The target is a bacterial DUF6948 domain-containing protein.

Target sequence: MRPVIITTEFRGVFFGYADDTSGDTVILKNARNCIYWSAATGGFLGLAENGPAAGSRIGARVTQIELRKVTSVSEMTKAAVAAWERETTHVG

Starting minibinder sequence: SRRVELRFKYAIIYFDEALHFYAIEDKEGKVYQGGLTLELAKESLREYIAEGEIPQEVLAELEAQ

Structure prediction before any mutation:
Amino acid sequence: MRPVIITTEFRGVFFGYADDTSGDTVILKNARNCIYWSAATGGFLGLAENGPAAGSRIGARVTQIELRKVTSVSEMTKAAVAAWERETTHVG
Amino acid sequence: SRRVELRFKYAIIYFDEALHFYAIEDKEGKVYQGGLTLELAKESLREYIAEGEIPQEVLAELEAQ
């Protein structure tokens, strides 16, 4: 499994671990969504390159999610993965 | 670069030309994903308002479009 950022057609932006990312549906393990990012983050490509910048809000971990209508899969840097894994869970 | 599609008192909907996605940005610089189309972005905005992320005043402006 490798870490990826997944976007979906509607509003989904997720970090998680996946094996097969070749189709329109991706099984993502240990996933967390981005609820919103700070402007300094630079969009979902910034989430993959550097991780969420200060002021971003990242959701709780889920063991597994099947994402449908996948629109992009972004490979991640080690620094971005570390930043995502350090994020605390926001409670609304 | 970005193209502002709709401007509200406390938020904007814009198209991010590099990412090819719509986004919603509030007055505090928080950016939310809006989806692939303007209509999906409007629906996303309704949901963000209902969730308390974006002020209710924006809903009246959106529905007056």
């Amino acid at each position: 499994m490798r870490p990826v950022i997944i976007t979906t057609e509607f509003r989904g932006v997720f970090f998680g671990y996946a094996d097969d990312t070749s189709g329109d549906t991706v099984i993502l393990k240990n996933a967390r969504n981005c609820i919103y990012w700070s402007a300094a983050t630079g969009g979902f490509l910034g989430l993959a390159e550097n991780g969420p910048a200060a002021g971003s809000r990242i959701g709780a971990r889920v063991t597994q999610i099947e994402l449908r209508k996948v629109t992009s899969v972004s490979e991640m840097t080690k620094a971005a993965v570390a930043a995502w894994e350090r994020e605390t869970t926001h409670v609304g | 670069s970005r193209r502002v599609e709709l401007r509200f008192k406390y938020a904007i909907i814009y198209f991010d030309e590099a990412l090819h996605f719509y986004a919603i940005e509030d007055k505090e610089g928080k950016v939310y994903q809006g989806g692939l189309t303007l209509e999906l972005a409007k629906e996303s905005l309704r949901e963000y308002i209902a969730e308390g992320e974006i002020p209710q005043e924006v809903l009246a402006e959106l529905e007056a479009q």

All structures and binding effects described here are computed predictions that experiments would have to confirm.

## Mutant 1: positions 21, 30 and 48

With the binder mutations Phe21His, Lys30Arg and Tyr48Val, the modelled interface improves greatly. His21, on the third strand, keeps the contact with target Phe44 and adds a hydrogen bond to target Thr71, which phenylalanine cannot make. Arg30 lies against target Tyr36, as the lysine did. On the helix, the small Val48 largely withdraws from target Arg11, while binder Ser44 gains a hydrogen bond to that arginine and a contact with target Phe10. Binder Gln33 also reaches target Phe44. No single mutation can be credited, and all three are carried forward as the parent sequence.

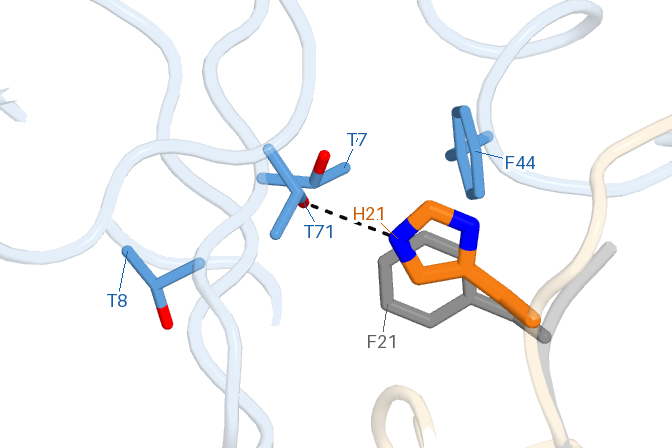
Phe21His near target Thr7, Thr8, Phe44 and Thr71, with the old side chain in gray, the new one in orange and target residues in blue. Dashes in these pictures mark polar contacts in a single prediction; a bond that most other predictions lack is treated as absent in the text.

## Mutant 2: positions 30 and 51

Arg30Asp and Glu51Gln together make the modelled interface deteriorate sharply. No reliable binding arrangement emerges, so the explanation rests on the parent's contacts. Aspartate offers little surface to lay against target Tyr36, and neutral glutamine cannot replace the salt bridge from binder Glu51 to target Arg11. Either loss could matter, and the parent sequence is kept.

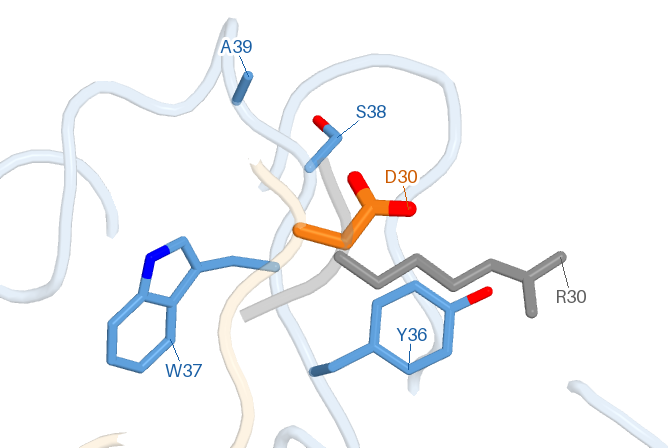
Arg30Asp beside target Tyr36, Trp37, Ser38 and Ala39.

## Mutant 3: positions 36 and 53

A large deterioration of the modelled interface follows Leu36Ser and Glu53Asp. In the binder loop after the fourth strand, Ser36 keeps the backbone hydrogen bond to target Glu9 but lacks leucine's packing against Glu9 and Thr71. The shortened Asp53 loses the salt bridge to target Arg57. Backbone bonding at position 36 may need the support of a larger side chain. Neither mutation is retained.

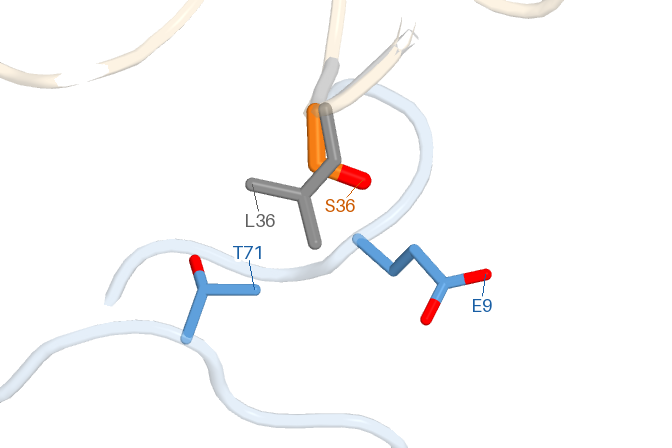
Leu36Ser with target Glu9 and Thr71.

## Mutant 4: positions 40 and 47

The helix mutations Leu40Asp and Glu47Gln cause the modelled interface to deteriorate markedly. Asp40 still meets target Phe10 but leaves target Glu9, whose negative charge may repel it. Gln47 holds target Arg11 with a hydrogen bond in place of a salt bridge. The hydrogen bonds from binder His21 to target Thr71 and from the binder Leu36 backbone to target Glu9 also disappear. The parent sequence stands.

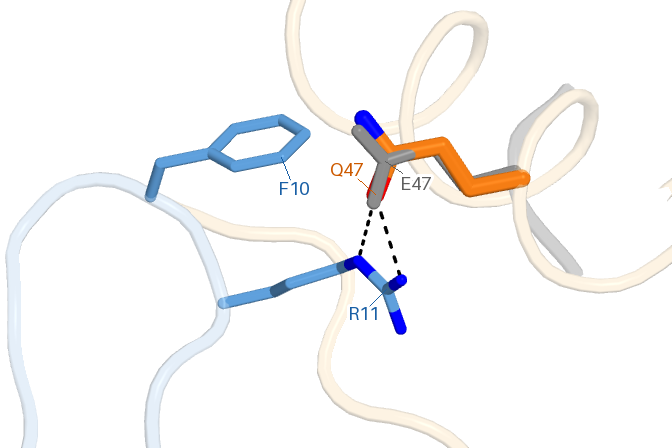
Glu47Gln facing target Phe10 and Arg11.

## Mutant 5: positions 33, 36 and 40

When Gln33Lys, Leu36Tyr and Leu40Val are combined, the modelled interface deteriorates. Lys33 reaches target Thr7 and hydrogen bonds to the backbone of target Thr8 and Phe10, but leaves target Phe44. Binder Tyr36 bonds to target Thr71, while His21 ceases to, and the backbone bond from position 36 to target Glu9 is lost. The shorter Val40 also gives up Glu9. The new bonds apparently fail to repay these losses, and the mutant is set aside.

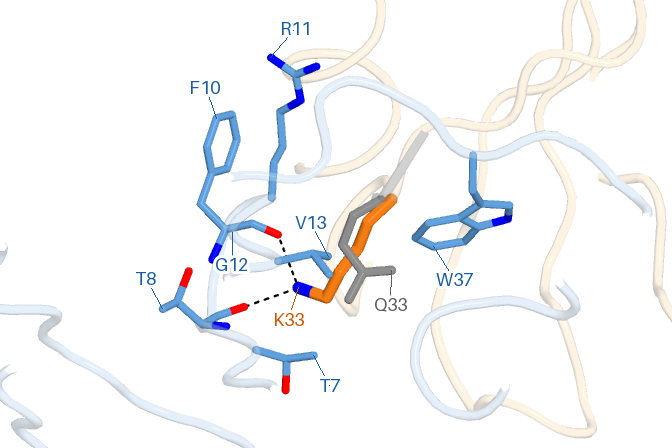
Gln33Lys among target Thr7, Thr8, Phe10, Arg11, Gly12, Val13 and Trp37.

## Mutant 6: positions 30 and 53

Arg30His with Glu53Asp leaves the modelled interface essentially unchanged. The His30 ring rests on target Tyr36, and this time Asp53 keeps the salt bridge to target Arg57. Since Glu53Asp is tolerated here, Leu36Ser becomes the likelier cause of the deterioration in mutant 3. With nothing gained, the parent sequence remains.

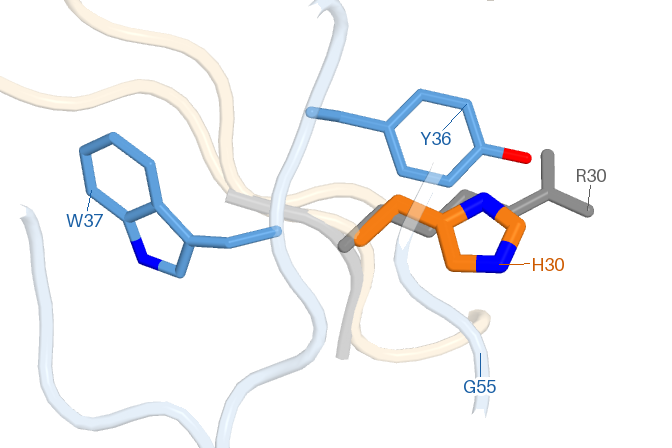
Arg30His near target Tyr36, Trp37 and Gly55.

## Mutant 7: positions 36 and 53

Under Leu36Phe and Glu53Gln, the modelled interface deteriorates substantially. Phe36 still contacts target Glu9 and Thr71, but the backbone bond to Glu9 is gone, as is the bond from binder His21 to Thr71. As with tyrosine, a ring may fit this site poorly. Gln53 loses the salt bridge and only grazes target Tyr36 and Arg57. Both mutations are dropped.

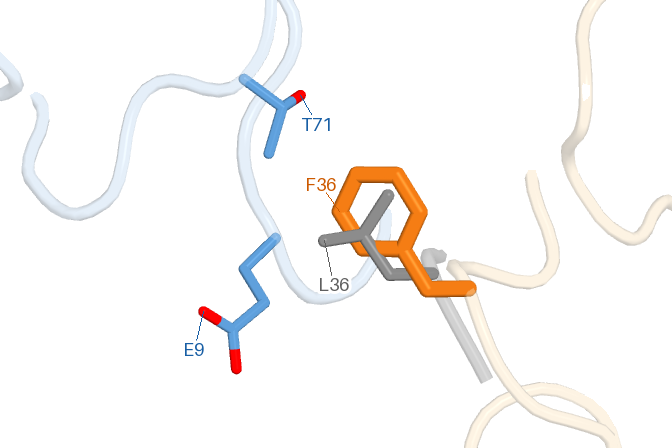
Leu36Phe against target Glu9 and Thr71.

## Mutant 8: positions 19, 21 and 32

For Leu19Tyr, His21Phe and Tyr32Leu, the modelled interface deteriorates severely, and the binder cannot be placed with confidence. Phe21 lacks the polar atoms to bond to target Thr71, Leu32 removes an aromatic partner of target Tyr36, and Tyr19 brings extra bulk to the loop that meets target Phe44 and Leu45. Their effects cannot be separated, and the parent sequence is kept.

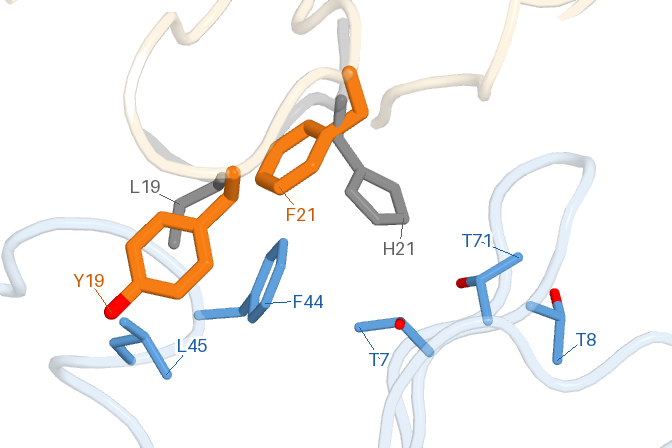
Leu19Tyr and His21Phe, with the mutant overlaid on the parent's pose, near target Thr7, Thr8, Phe44, Leu45 and Thr71.

## Mutant 9: positions 32, 44 and 53

Introducing Tyr32Met, Ser44Leu and Glu53Ile makes the modelled interface deteriorate greatly. Met32 and Ile53 both contact target Tyr36, but the salt bridge to target Arg57 is lost. Leu44 touches target Arg11 without serine's hydrogen bond and leaves target Phe10. Although new hydrogen bonds form elsewhere, binder His21 and Gln33 both part from target Phe44. Replacing polar partners of the target arginines with hydrocarbon may be costly, and none of these mutations is adopted.

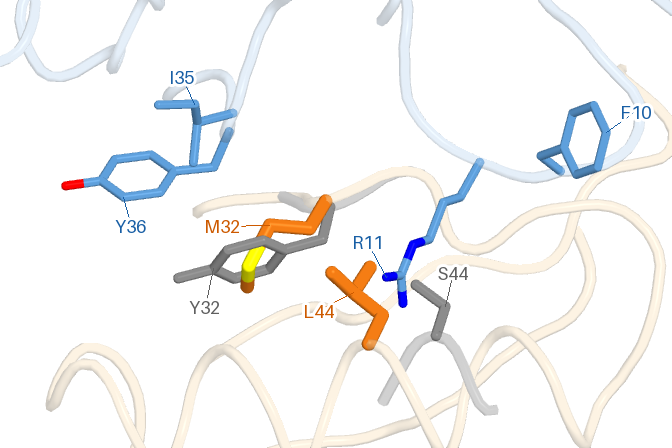
Tyr32Met and Ser44Leu with target Phe10, Arg11, Ile35 and Tyr36.

## Mutant 10: positions 6, 33 and 48

The modelled interface deteriorates steeply with Leu6Tyr, Gln33Phe and Val48Leu. Binder position 6 makes no persistent target contact in either form. Phe33 gains target Thr7 and Phe10 but loses target Phe44, and Leu48 settles against target Arg11. Meanwhile, the hydrogen bonds from binder His21 to target Thr71 and binder Ser44 to target Arg11 vanish. The added bulk may disturb these polar pairings. The parent sequence is retained.

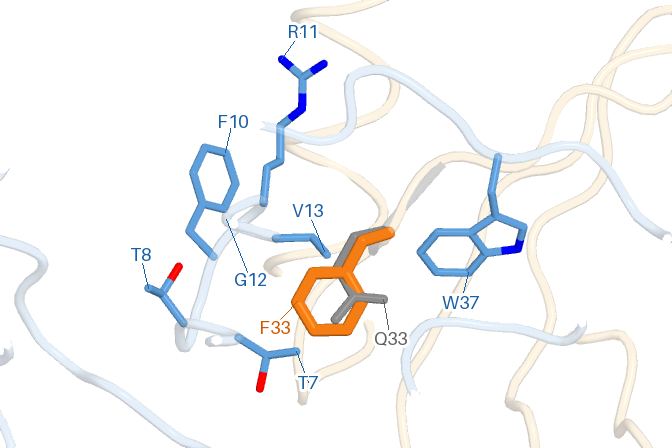
Gln33Phe surrounded by target Thr7, Thr8, Phe10, Arg11, Gly12, Val13 and Trp37.

## Mutant 11: positions 36 and 40

Leu36Gln and Leu40Val bring a large deterioration in the modelled interface. Gln36 still lies against target Glu9 and Thr71 but loses the backbone bond to Glu9, and Val40 contacts only target Phe10. Binder His21 again loses its bond to target Thr71. Among the residues tried at position 36, only leucine combines packing with the backbone bond. The mutant is discarded.

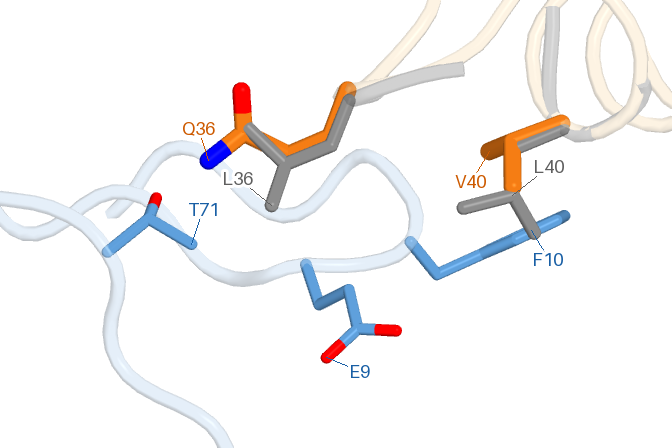
Leu36Gln and Leu40Val beside target Glu9, Phe10 and Thr71.

## Mutant 12: positions 33 and 40

With Gln33Thr and Leu40Met, the modelled interface deteriorates strongly. Thr33 keeps target Arg11, Val13 and Trp37 but no longer reaches target Phe44, while Met40 preserves leucine's contacts. Binder Ser44 loses its packing on target Phe10, and binder Glu47 its packing on target Arg11. These modest changes do not fully explain so large an effect. The parent sequence stays.

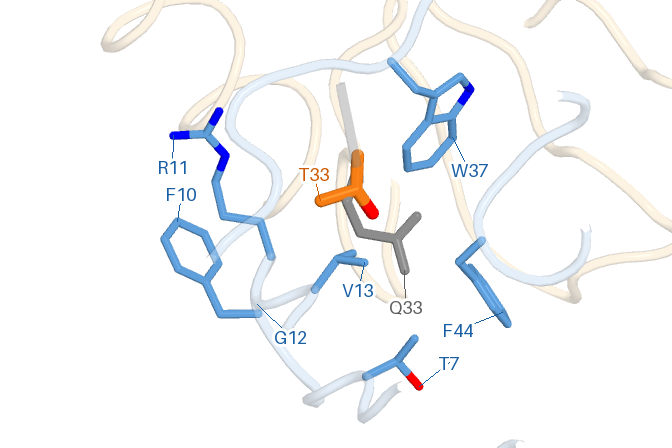
Gln33Thr amid target Thr7, Phe10, Arg11, Gly12, Val13, Trp37 and Phe44.

## Mutant 13: positions 23, 33 and 44

Combining Ala23Tyr, Gln33Pro and Ser44Ala causes the modelled interface to deteriorate. Tyr23 makes a new contact with target Trp37. Pro33 gains a backbone hydrogen bond with target Arg11 but leaves target Trp37 and Phe44, and Ala44 has no hydroxyl to offer Arg11. Binder Gly35 loses its backbone bond to target Phe10, perhaps because proline distorts the fourth strand. These mutations are not carried forward.

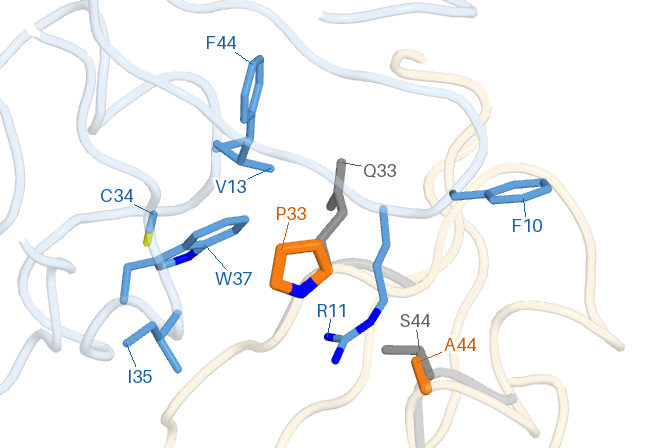
Gln33Pro and Ser44Ala near target Phe10, Arg11, Val13, Cys34, Ile35, Trp37 and Phe44.

## Mutant 14: positions 19, 40 and 51

After Leu19Tyr, Leu40Lys and Glu51Lys, the modelled interface deteriorates drastically, with no dependable placement of the binder. Lys51 puts a positive charge where the parent pairs with target Arg11, and Lys40 replaces a hydrophobic partner of target Phe10. Tyr19 has now appeared in both this mutant and mutant 8 with the same result, though never alone. The parent sequence is unchanged.

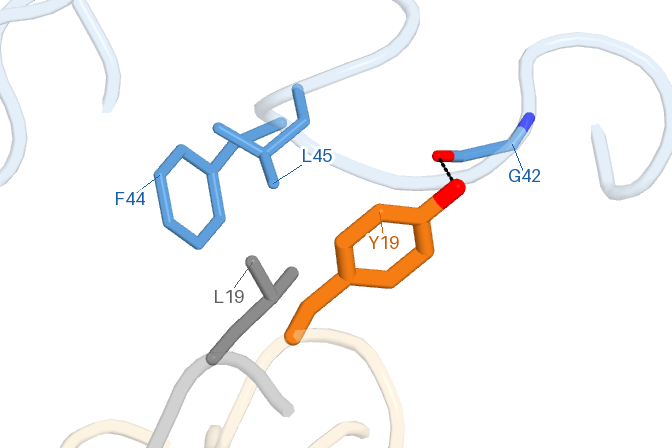
Leu19Tyr next to target Gly42, Phe44 and Leu45.

## Mutant 15: positions 47 and 51

Glu47Pro and Glu51Lys lead the modelled interface to deteriorate heavily. Both salt bridges to target Arg11 are lost, along with the hydrogen bond from binder Ser44. Pro47 scarcely meets that arginine and may disrupt the helix, while Lys51 sits near the like charge of target Arg57. This positive patch appears to need acidic partners, and the parent's glutamates are kept.

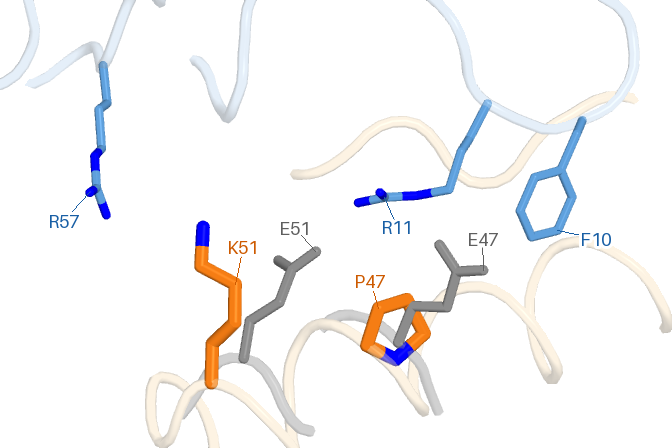
Glu47Pro and Glu51Lys with target Phe10, Arg11 and Arg57.

## Mutant 16: positions 19 and 53

With the loop mutations Leu19Asp and Glu53Tyr, the modelled interface improves. Asp19 still contacts target Phe44 and Leu45, so a hydrophobic side chain seems unnecessary there. Tyr53 exchanges the salt bridge to target Arg57 for a hydrogen bond and lays its ring against target Ile35 and Tyr36, a combination that neither glutamine nor isoleucine achieved. This plausibly explains the gain, although neither mutation is tested alone. The mutant becomes the parent sequence.

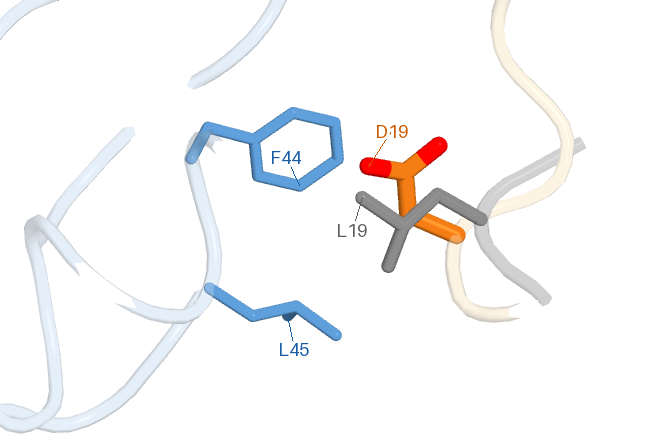
Leu19Asp beside target Phe44 and Leu45.

## Mutant 17: positions 30 and 48

Relative to the new parent, Arg30His and Val48Leu make the modelled interface deteriorate. His30 maintains the contact with target Tyr36, and Leu48, like valine, only brushes target Arg11. However, binder Ser44 loses its packing on target Phe10, and binder Glu47 its packing on target Arg11. The tolerance of Arg30His in mutant 6 casts suspicion on Leu48, although the background differs. Neither mutation is kept.

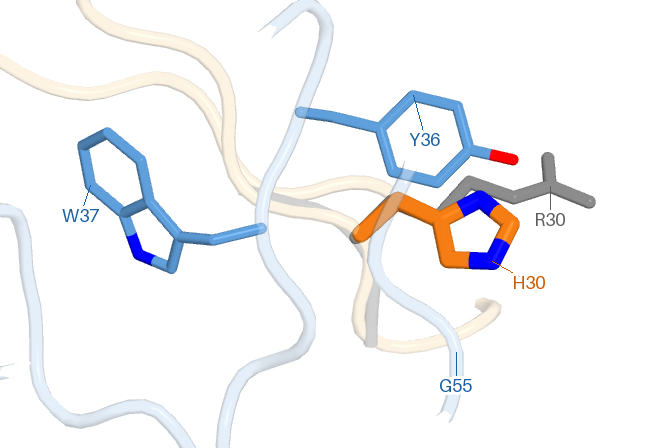
Arg30His alongside target Tyr36, Trp37 and Gly55.

## The resulting design

Mutant 16 is the best overall, carrying Leu19Asp, Phe21His, Lys30Arg, Tyr48Val and Glu53Tyr. Its modelled interface is confidently placed and greatly improved over the start.

Final sequence: SRRVELRFKYAIIYFDEADHHYAIEDKEGRVYQGGLTLELAKESLREVIAEGYIPQEVLAELEAQ

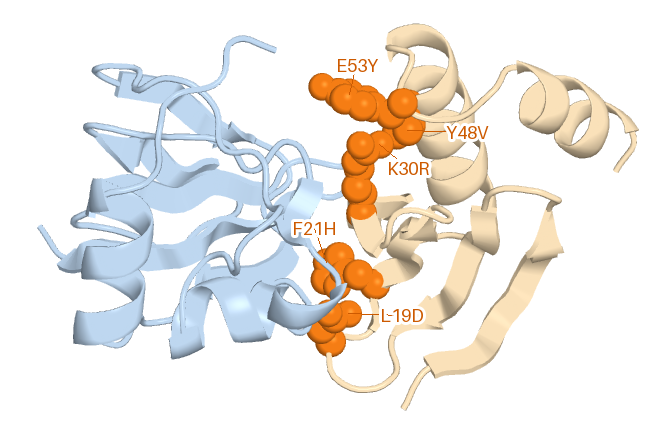
The whole final complex, with the target in pale blue, the binder in pale orange and side chains that differ from the start as orange spheres.

## What the target wants

The predictions favor a binder whose fourth strand and adjoining loop pair with the target backbone: Gly29 with target Ala39, Val31 with target Trp37, Gly35 with target Phe10 and Leu36 with target Glu9. Along this stretch they favor glutamine at 33, lying among target Arg11, Val13, Trp37 and Phe44, and leucine at 36. Nearby, histidine at binder position 21 supplies both a ring for target Phe44 and a hydrogen bond to target Thr71, while aspartate is accepted at 19.

On the binder helix, the preferred pattern around target Phe10 and Arg11 is leucine at 40, a small serine at 44, glutamates at 47 and 51, and a compact valine at 48. Target Tyr36 is best served by arginine at 30 and tyrosines at 32 and 53, the last also bonding to target Arg57.

Because every mutant combines mutations, these preferences remain inferences. The predictions argue against removing or reversing the negative charges facing target Arg11, replacing binder Leu36, Leu40 or Gln33, placing proline in the contacting strand or helix, and adding bulk at binder positions 19 and 48.